Interviewer: The target is a profilin family protein from Streptomyces virginiae, and the binder is a nanobody. Residues are numbered sequentially along each chain.

Target sequence: MVTPFETHAGTLEALAIGGVDGNLYGTSDRSSWLPSQAELRGIVTTLTKKEAEAQLVVQGERFVVVNRDDRQVVGKNSAKAILAVATAKIVLIARVDESSVKKTPQALAVLGRRASHYASNGY

Starting nanobody sequence: QVQLAESGGGLVQPGGSLRLSCSASGGDFGASYAGWYRQAPGKQRELVASIFALLLGLTNYADSVKGRFTISRDNVEKRVYLEMNNLKPEDTAVYYCNADLGIQDYWGQGTQVTVSS

The two are predicted to dock like this:
Amino acid sequence: MVTPFETHAGTLEALAIGGVDGNLYGTSDRSSWLPSQAELRGIVTTLTKKEAEAQLVVQGERFVVVNRDDRQVVGKNSAKAILAVATAKIVLIARVDESSVKKTPQALAVLGRRASHYASNGY
Amino acid sequence: QVQLAESGGGLVQPGGSLRLSCSASGGDFGASYAGWYRQAPGKQRELVASIFALLLGLTNYADSVKGRFTISRDNVEKRVYLEMNNLKPEDTAVYYCNADLGIQDYWGQGTQVTVSS
């Protein structure tokens, strides 16, 4: 079998892929999930702990940073979570709907598996 | 649903060139990631080349193909290409296209590349 699928419909609303260099390289939804370069730099800064922020802004929404280390950051507001996970070259940035059901642990697991996949391919 | 199709494989002499193409049908093929993998008989599937491409491309290559192979993406036609130059017998394999639409992976059925005298 050469076609493994990792489908987690409803766990991630959207996924964007940026670089640790500050460039945006991809998104699952160009119409609704397109972090700006400034927003991406803010996420990268928080992940690297240089001038860490108490909040993140993505697509104009504010999220309080509730957990972080040099590889992951979690920001939340009343309805959504932002999850970011870094590899050597890229940062995966996901939006998660938590308005009715907490999904952050499952979403982090999904995002971590995607990050490991890209890392094994040299990213 | 989205289906990927590879084309451009075939038989070629050592030192020759081939261009593989991957296209998608059905669904929204707005993939952030695309890659070419290959599998020779009795070996594990290995990455050959990959690209993340929205406006700028971030590419990666297996060491064994650097300088000989080039991955590229046509964002208008939603195609991914692998230009293979200076082909060697060890490049003989089935080549698979992979695309990642953010939260879901898709794989093609593969195209055979055979490099032989």

Everything we discuss, structures and effects alike, comes from computer models, and no experiment has checked any of it. The first mutant carries Phe52 to Leu, in CDR2. How does it fare?

Designer: Predicted affinity is much lower, so the working design stays as it is. In that design, the binder's Phe52 packs against the target's Ile17, Tyr25, Ile90, Tyr118 and Tyr123. With Leu, the model no longer settles on a reliable placement, so there are no new contacts to trust. A likely reason is that Leu is smaller and lacks the aromatic ring that suits a pocket lined with tyrosines.

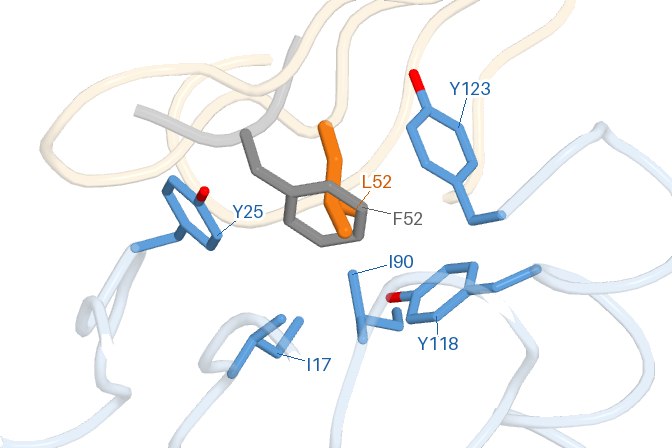
Phe52 to Leu, with the old side chain in gray, the new one in orange and the target's Ile17, Tyr25, Ile90, Tyr118 and Tyr123 in blue. In every panel, a dashed line is a polar contact in that particular model; the text goes by what most predictions agree on, which may be fewer bonds.

Interviewer: Next is Ser50 to Trp, also in CDR2. What does that swap do?

Designer: It is predicted to diminish binding severely, and Ser50 stays. The serine sits against the target's Tyr123, packing on it and hydrogen-bonding to it through both its backbone and its side chain. The Trp mutant gives no dependable pose. Perhaps the much bulkier side chain doesn't fit where a small, polar one sat close to the target.

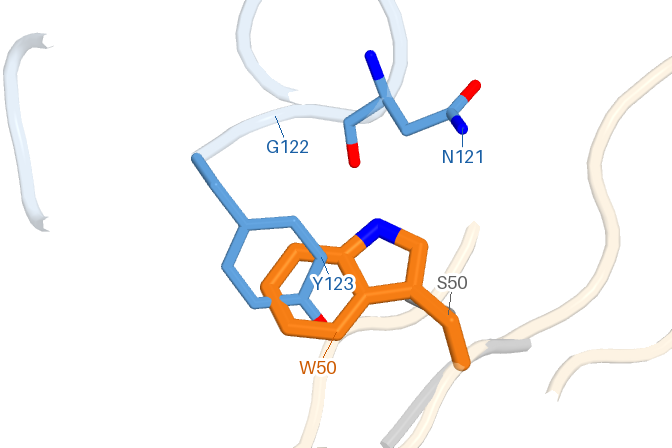
Ser50 to Trp, laid onto the earlier design's pose, with the target's Asn121, Gly122 and Tyr123.

Interviewer: Back to position 52, this time with Phe52 to Ile. Does the branched side chain change the picture?

Designer: This mutant underperforms in silico by a wide margin, so Phe52 is kept. The contacts at stake are the same five target residues: Ile17, Tyr25, Ile90, Tyr118 and Tyr123. Once again the model can't place the binder with confidence. Ile is greasy, as Leu is, so hydrophobicity alone seems not to be enough here; the missing size and aromaticity are the probable cause.

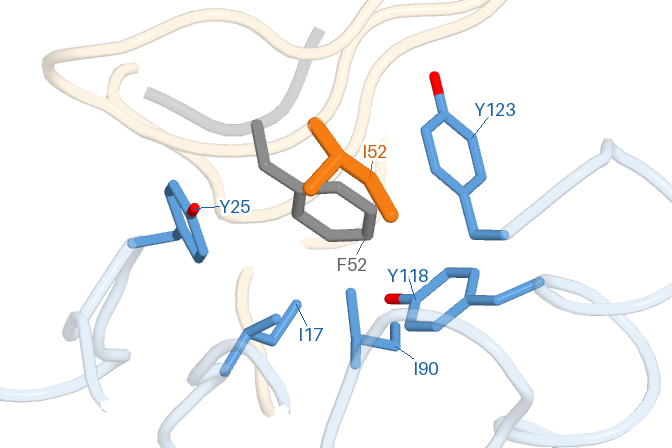
Phe52 to Ile, with the target's Ile17, Tyr25, Ile90, Tyr118 and Tyr123.

Interviewer: Now CDR3, and a swap that keeps the charge: Asp100 to Glu. What happens?

Designer: Predicted affinity drops a long way, and the working design keeps Asp100. That aspartate forms a salt bridge with the target's Arg114 and a hydrogen bond to its Tyr118, both on a helix. The Glu mutant yields no trustworthy pose, so we can't see what replaces those contacts. Since the charge is unchanged, the extra length of Glu is the natural suspect.

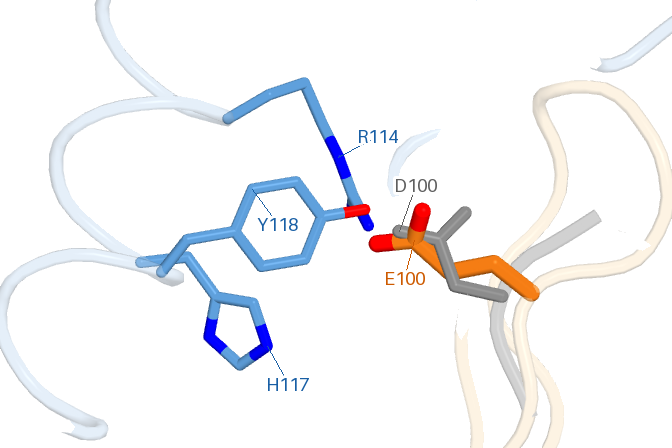
Asp100 to Glu, laid onto the earlier design's pose, with the target's Arg114, His117 and Tyr118.

Interviewer: Leu58 to Arg brings a positive charge to the end of CDR2. Where does that leave the design?

Designer: It leaves it worse off: predicted affinity is lower, though the fall is less severe than for the swaps so far, and Leu58 remains. Leu58 packs on the target's Tyr25 and Tyr123, and its backbone hydrogen-bonds to Tyr123. Arg58 still packs on Tyr123, but the contact with Tyr25 and the backbone bond are gone, and the binder as a whole sits differently. Arg's long, charged side chain is probably a poorer match than Leu for a greasy spot between two tyrosines.

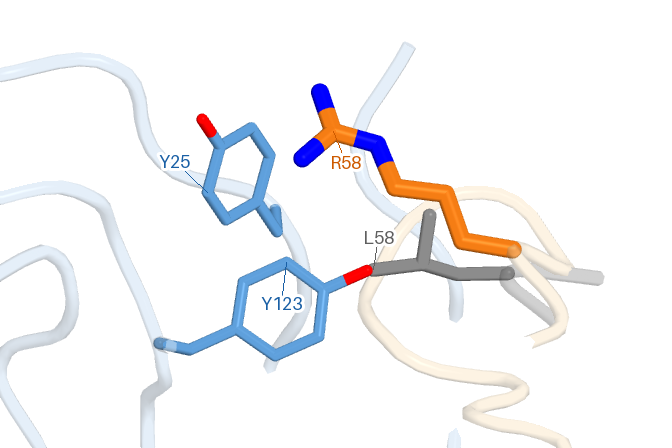
Leu58 to Arg, with the old binder laid onto the new pose and the target's Tyr25 and Tyr123 shown.

Interviewer: Gly102 to Leu puts a side chain on CDR3 where there was none. How is it ranked?

Designer: It outperforms the working design in silico, so Leu102 is carried forward. Gly102 makes only marginal contact with the target's Leu15, Ser28 and Arg114. Leu102 packs on Leu15, Ile17, Thr27 and Ser28, and its backbone hydrogen-bonds to Arg114. The gain plausibly comes from a hydrophobic side chain covering a patch that glycine leaves mostly open.

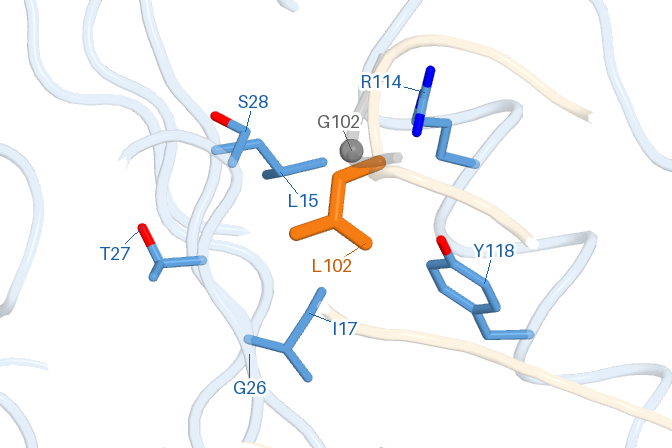
Gly102 to Leu, with the target's Leu15, Ile17, Gly26, Thr27, Ser28, Arg114 and Tyr118.

Interviewer: With Leu102 in place, Asp100 to Glu comes round again. Is the new background more forgiving?

Designer: No, this mutant is predicted to diminish binding badly here too, and Asp100 stays. In the updated design, Asp100 packs on the target's Phe5 as well as pairing with Arg114 and hydrogen-bonding to Tyr118. Glu100 only grazes Arg114, His117 and Tyr118. Other contacts go as well: Ser32 loses its hydrogen bond to the backbone of the target's Thr27, and Leu102 no longer packs on Ile17 or Thr27. The longer acid seems unable to take up the shorter one's place, even with the same charge.

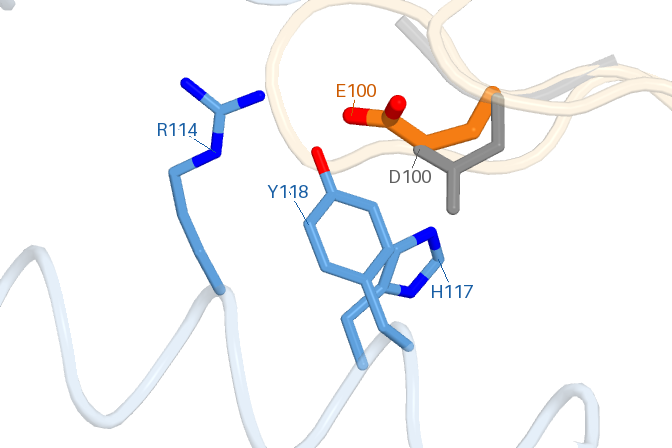
Asp100 to Glu in the Leu102 background, with the old binder laid onto the new pose and the target's Arg114, His117 and Tyr118 shown.

Interviewer: Position 52 again, now with a polar side chain: Phe52 to Asn. What is the result?

Designer: Predicted affinity is far lower, and Phe52 is retained. It still packs on the target's Ile17, Tyr25, Ile90, Tyr118 and Tyr123 in the working design, whereas the Asn mutant has no pose the model stands behind. Asn is both small and polar, which likely makes it a poor filler for a pocket of aliphatic and aromatic side chains.

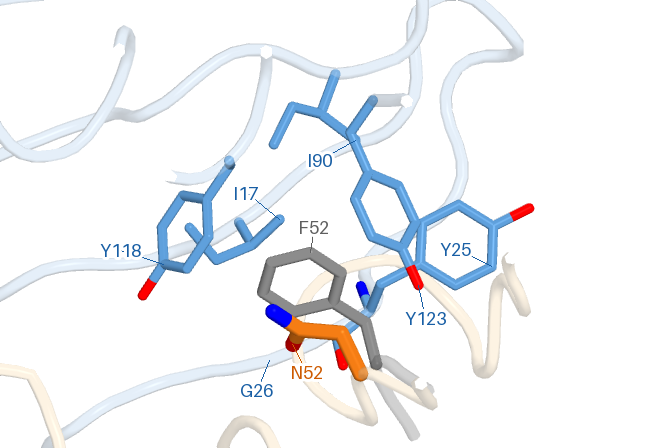
Phe52 to Asn, laid onto the earlier design's pose, with the target's Ile17, Tyr25, Gly26, Ile90, Tyr118 and Tyr123.

Interviewer: Asp28 to Gln, in CDR1, removes a negative charge. Does the model notice?

Designer: Hardly. Predicted affinity is about the same, and with no clear gain the swap isn't adopted. Neither Asp28 nor Gln28 holds a lasting contact with the target. That fits the flat result: a side chain that doesn't engage the target probably has little to lose.

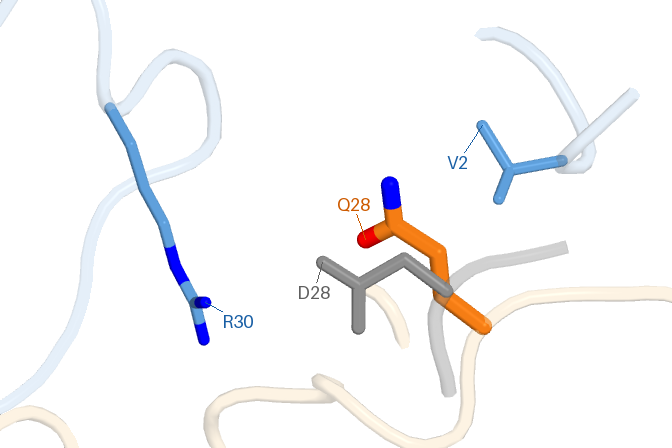
Asp28 to Gln, with the target's Val2 and Arg30.

Interviewer: Phe52 to Leu was the first swap we discussed. What does it do now that Leu102 is present?

Designer: It still underperforms in silico, though less drastically than before, so Phe52 stays. This time the pose can be read. Leu52 keeps its packing on the target's Ile17, Tyr25 and Tyr123 but loses Ile90 and Tyr118. Elsewhere, Ser32 gives up its hydrogen bond to the backbone of Thr27, and Leu54 no longer packs on Thr27 or Arg30. The smaller side chain presumably can't span the whole pocket.

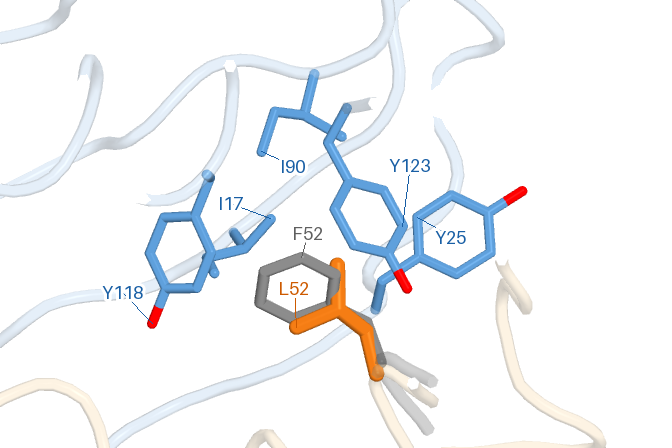
Phe52 to Leu in the Leu102 background, with the target's Ile17, Tyr25, Ile90, Tyr118 and Tyr123.

Interviewer: What if the ring gets larger, with Phe52 to Trp?

Designer: The model sees no real difference in affinity, and the working design keeps Phe. Trp52 packs on the target's Ile17, Tyr25, Tyr118 and Tyr123, missing only Ile90. There are losses nearby: Ser50 no longer packs on Tyr123 or bonds to it through its backbone, and Leu54 loses Thr27. A second large aromatic side chain seems able to do most of Phe's work.

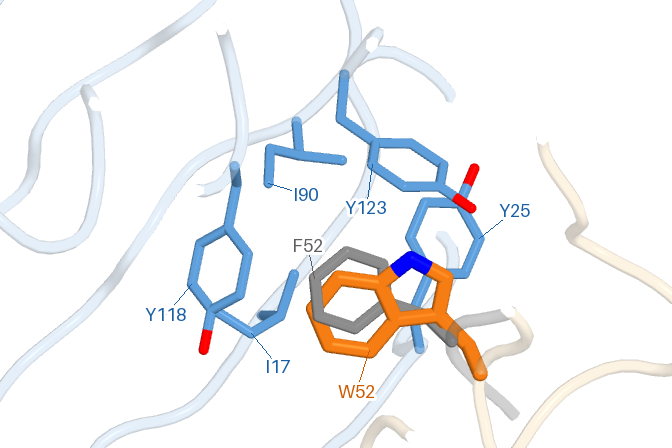
Phe52 to Trp, with the target's Ile17, Tyr25, Ile90, Tyr118 and Tyr123.

Interviewer: Ser32 to Val, in CDR1, trades a hydroxyl for a greasy side chain. How does that come out?

Designer: About level in predicted affinity, so Ser32 is kept. The serine's side chain hydrogen-bonds to the backbone of the target's Thr27. Val32 can't make that bond and packs on Gly26 instead. One modest contact may simply offset the other.

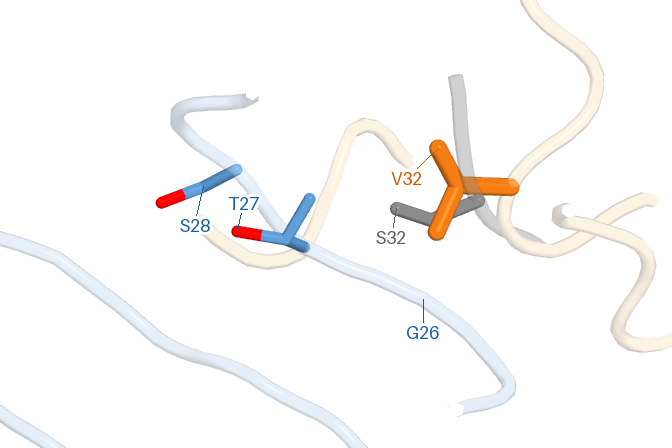
Ser32 to Val, with the target's Gly26, Thr27 and Ser28.

Interviewer: In CDR3, Ile103 to Phe swaps an aliphatic side chain for an aromatic one. What follows?

Designer: A steep fall in predicted affinity, and Ile103 stays. Its backbone hydrogen-bonds to the target's Thr7 and Arg114, while its side chain packs on Ser28. For Phe103 the model offers no pose worth reading. The likeliest problem is the added bulk at a place where the backbone lies close to the target.

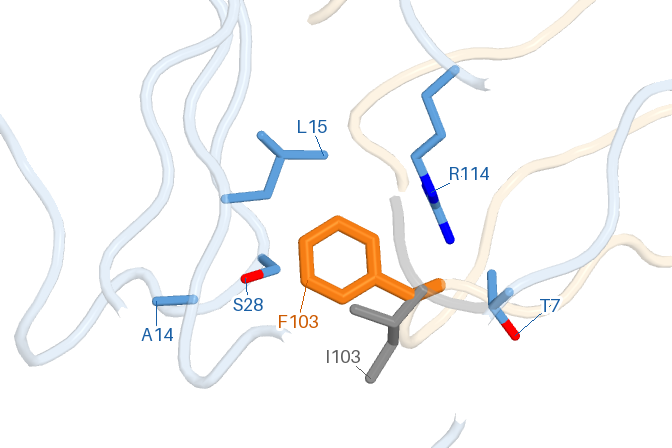
Ile103 to Phe, laid onto the earlier design's pose, with the target's Thr7, Ala14, Leu15, Ser28 and Arg114.

Interviewer: Leu101 to Asp replaces a greasy CDR3 residue with a charged one. What is the verdict?

Designer: The swap is predicted to boost binding, and Asp101 joins Leu102 in the working design. The contacts don't explain why. Leu101 has only a glancing touch with the target's Ser28, and Asp101 has equally slight ones with Thr27 and Ser28. So the gain is there in the prediction, but its cause is open.

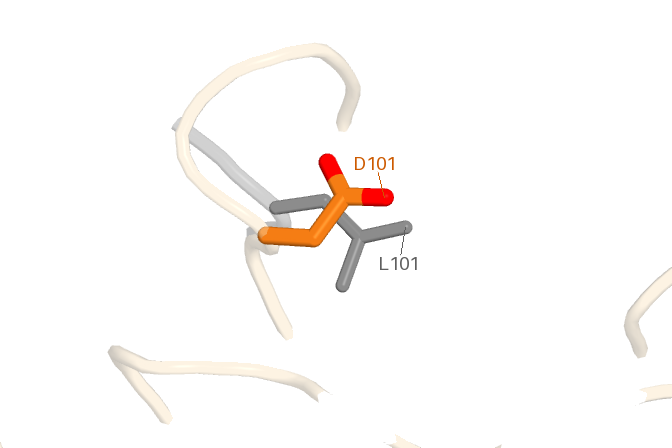
Leu101 to Asp, where no target residue is close enough to be drawn.

Interviewer: Leu54 to Gly strips a side chain from CDR2. What does that cost, if anything?

Designer: Predicted affinity is lower, so Leu54 is kept. Leu54 packs on the target's Leu24, Tyr25, Thr27 and Arg30, and its backbone pairs with that of Tyr25. Gly54 only brushes Tyr25. Leu56 also loses its packing on Asn23 and Tyr25, while Asn60 gains a backbone hydrogen bond to Tyr123. The missing hydrophobic side chain is the simplest explanation.

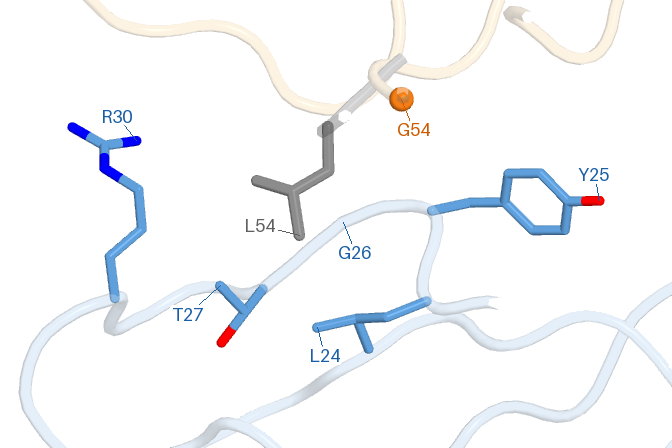
Leu54 to Gly, with the target's Leu24, Tyr25, Gly26, Thr27 and Arg30.

Interviewer: And Asp105 to Ser, further along CDR3?

Designer: It performs about equally in silico, and Asp105 stays. Asp105 packs on the target's Pro4; Ser105 packs on Phe5 and pairs backbone to backbone with Thr3. Around it, Gln1 gains packing on Val2, and the backbones of Ile51 and Leu102 gain hydrogen bonds to Tyr123 and Arg114. Against that, Asp100 loses its salt bridge with Arg114, and Leu102 its packing on Gly26. Gains and losses seem to cancel.

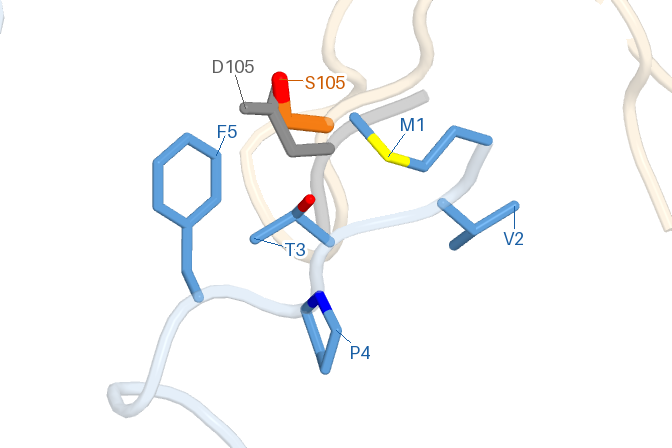
Asp105 to Ser, with the target's Met1, Val2, Thr3, Pro4 and Phe5.

Interviewer: So which design stands as the overall best?

Designer: The one carrying Gly102 to Leu and Leu101 to Asp. Its predicted affinity is much higher than the starting nanobody's, and the model is confident of its interface.

Final nanobody sequence: QVQLAESGGGLVQPGGSLRLSCSASGGDFGASYAGWYRQAPGKQRELVASIFALLLGLTNYADSVKGRFTISRDNVEKRVYLEMNNLKPEDTAVYYCNADDLIQDYWGQGTQVTVSS

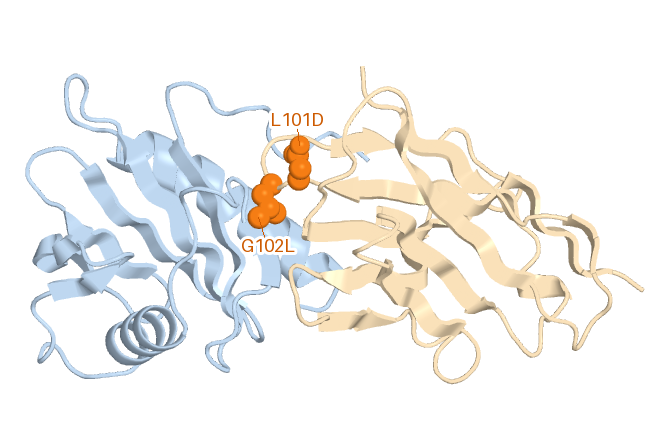
The whole final complex, with the target in pale blue, the binder in pale orange and the side chains that differ from the start as orange spheres.

Interviewer: What, then, does this target want from a binder?

Designer: The predictions favor a large aromatic side chain at position 52, set among the target's Ile17, Tyr25, Ile90, Tyr118 and Tyr123. Phe and Trp rank alike, while Leu, Ile and Asn all fall short. Around it, they favor Leu at 54 and 58, where Gly and Arg respectively do worse, and a small Ser rather than Trp at 50, beside Tyr123.

In CDR3, they favor Asp at 100, near Arg114 and Tyr118. Glu fails there in both backgrounds, so matching the charge isn't enough. Yet the Ser105 mutant loses the Asp100 salt bridge and still ranks level, so that bridge alone may not decide the matter. Leu at 102 is favored for covering the patch around Leu15, Ile17 and Thr27, and Ile at 103 over the bulkier Phe. Asp at 101 is favored too, for reasons the contacts don't show.

Positions 28, 32 and 105 look tolerant of the single swap tried at each. What the predictions advise against is shrinking the hydrophobic side chains in CDR2, putting charge at 58, or forcing bulk into 50 or 103.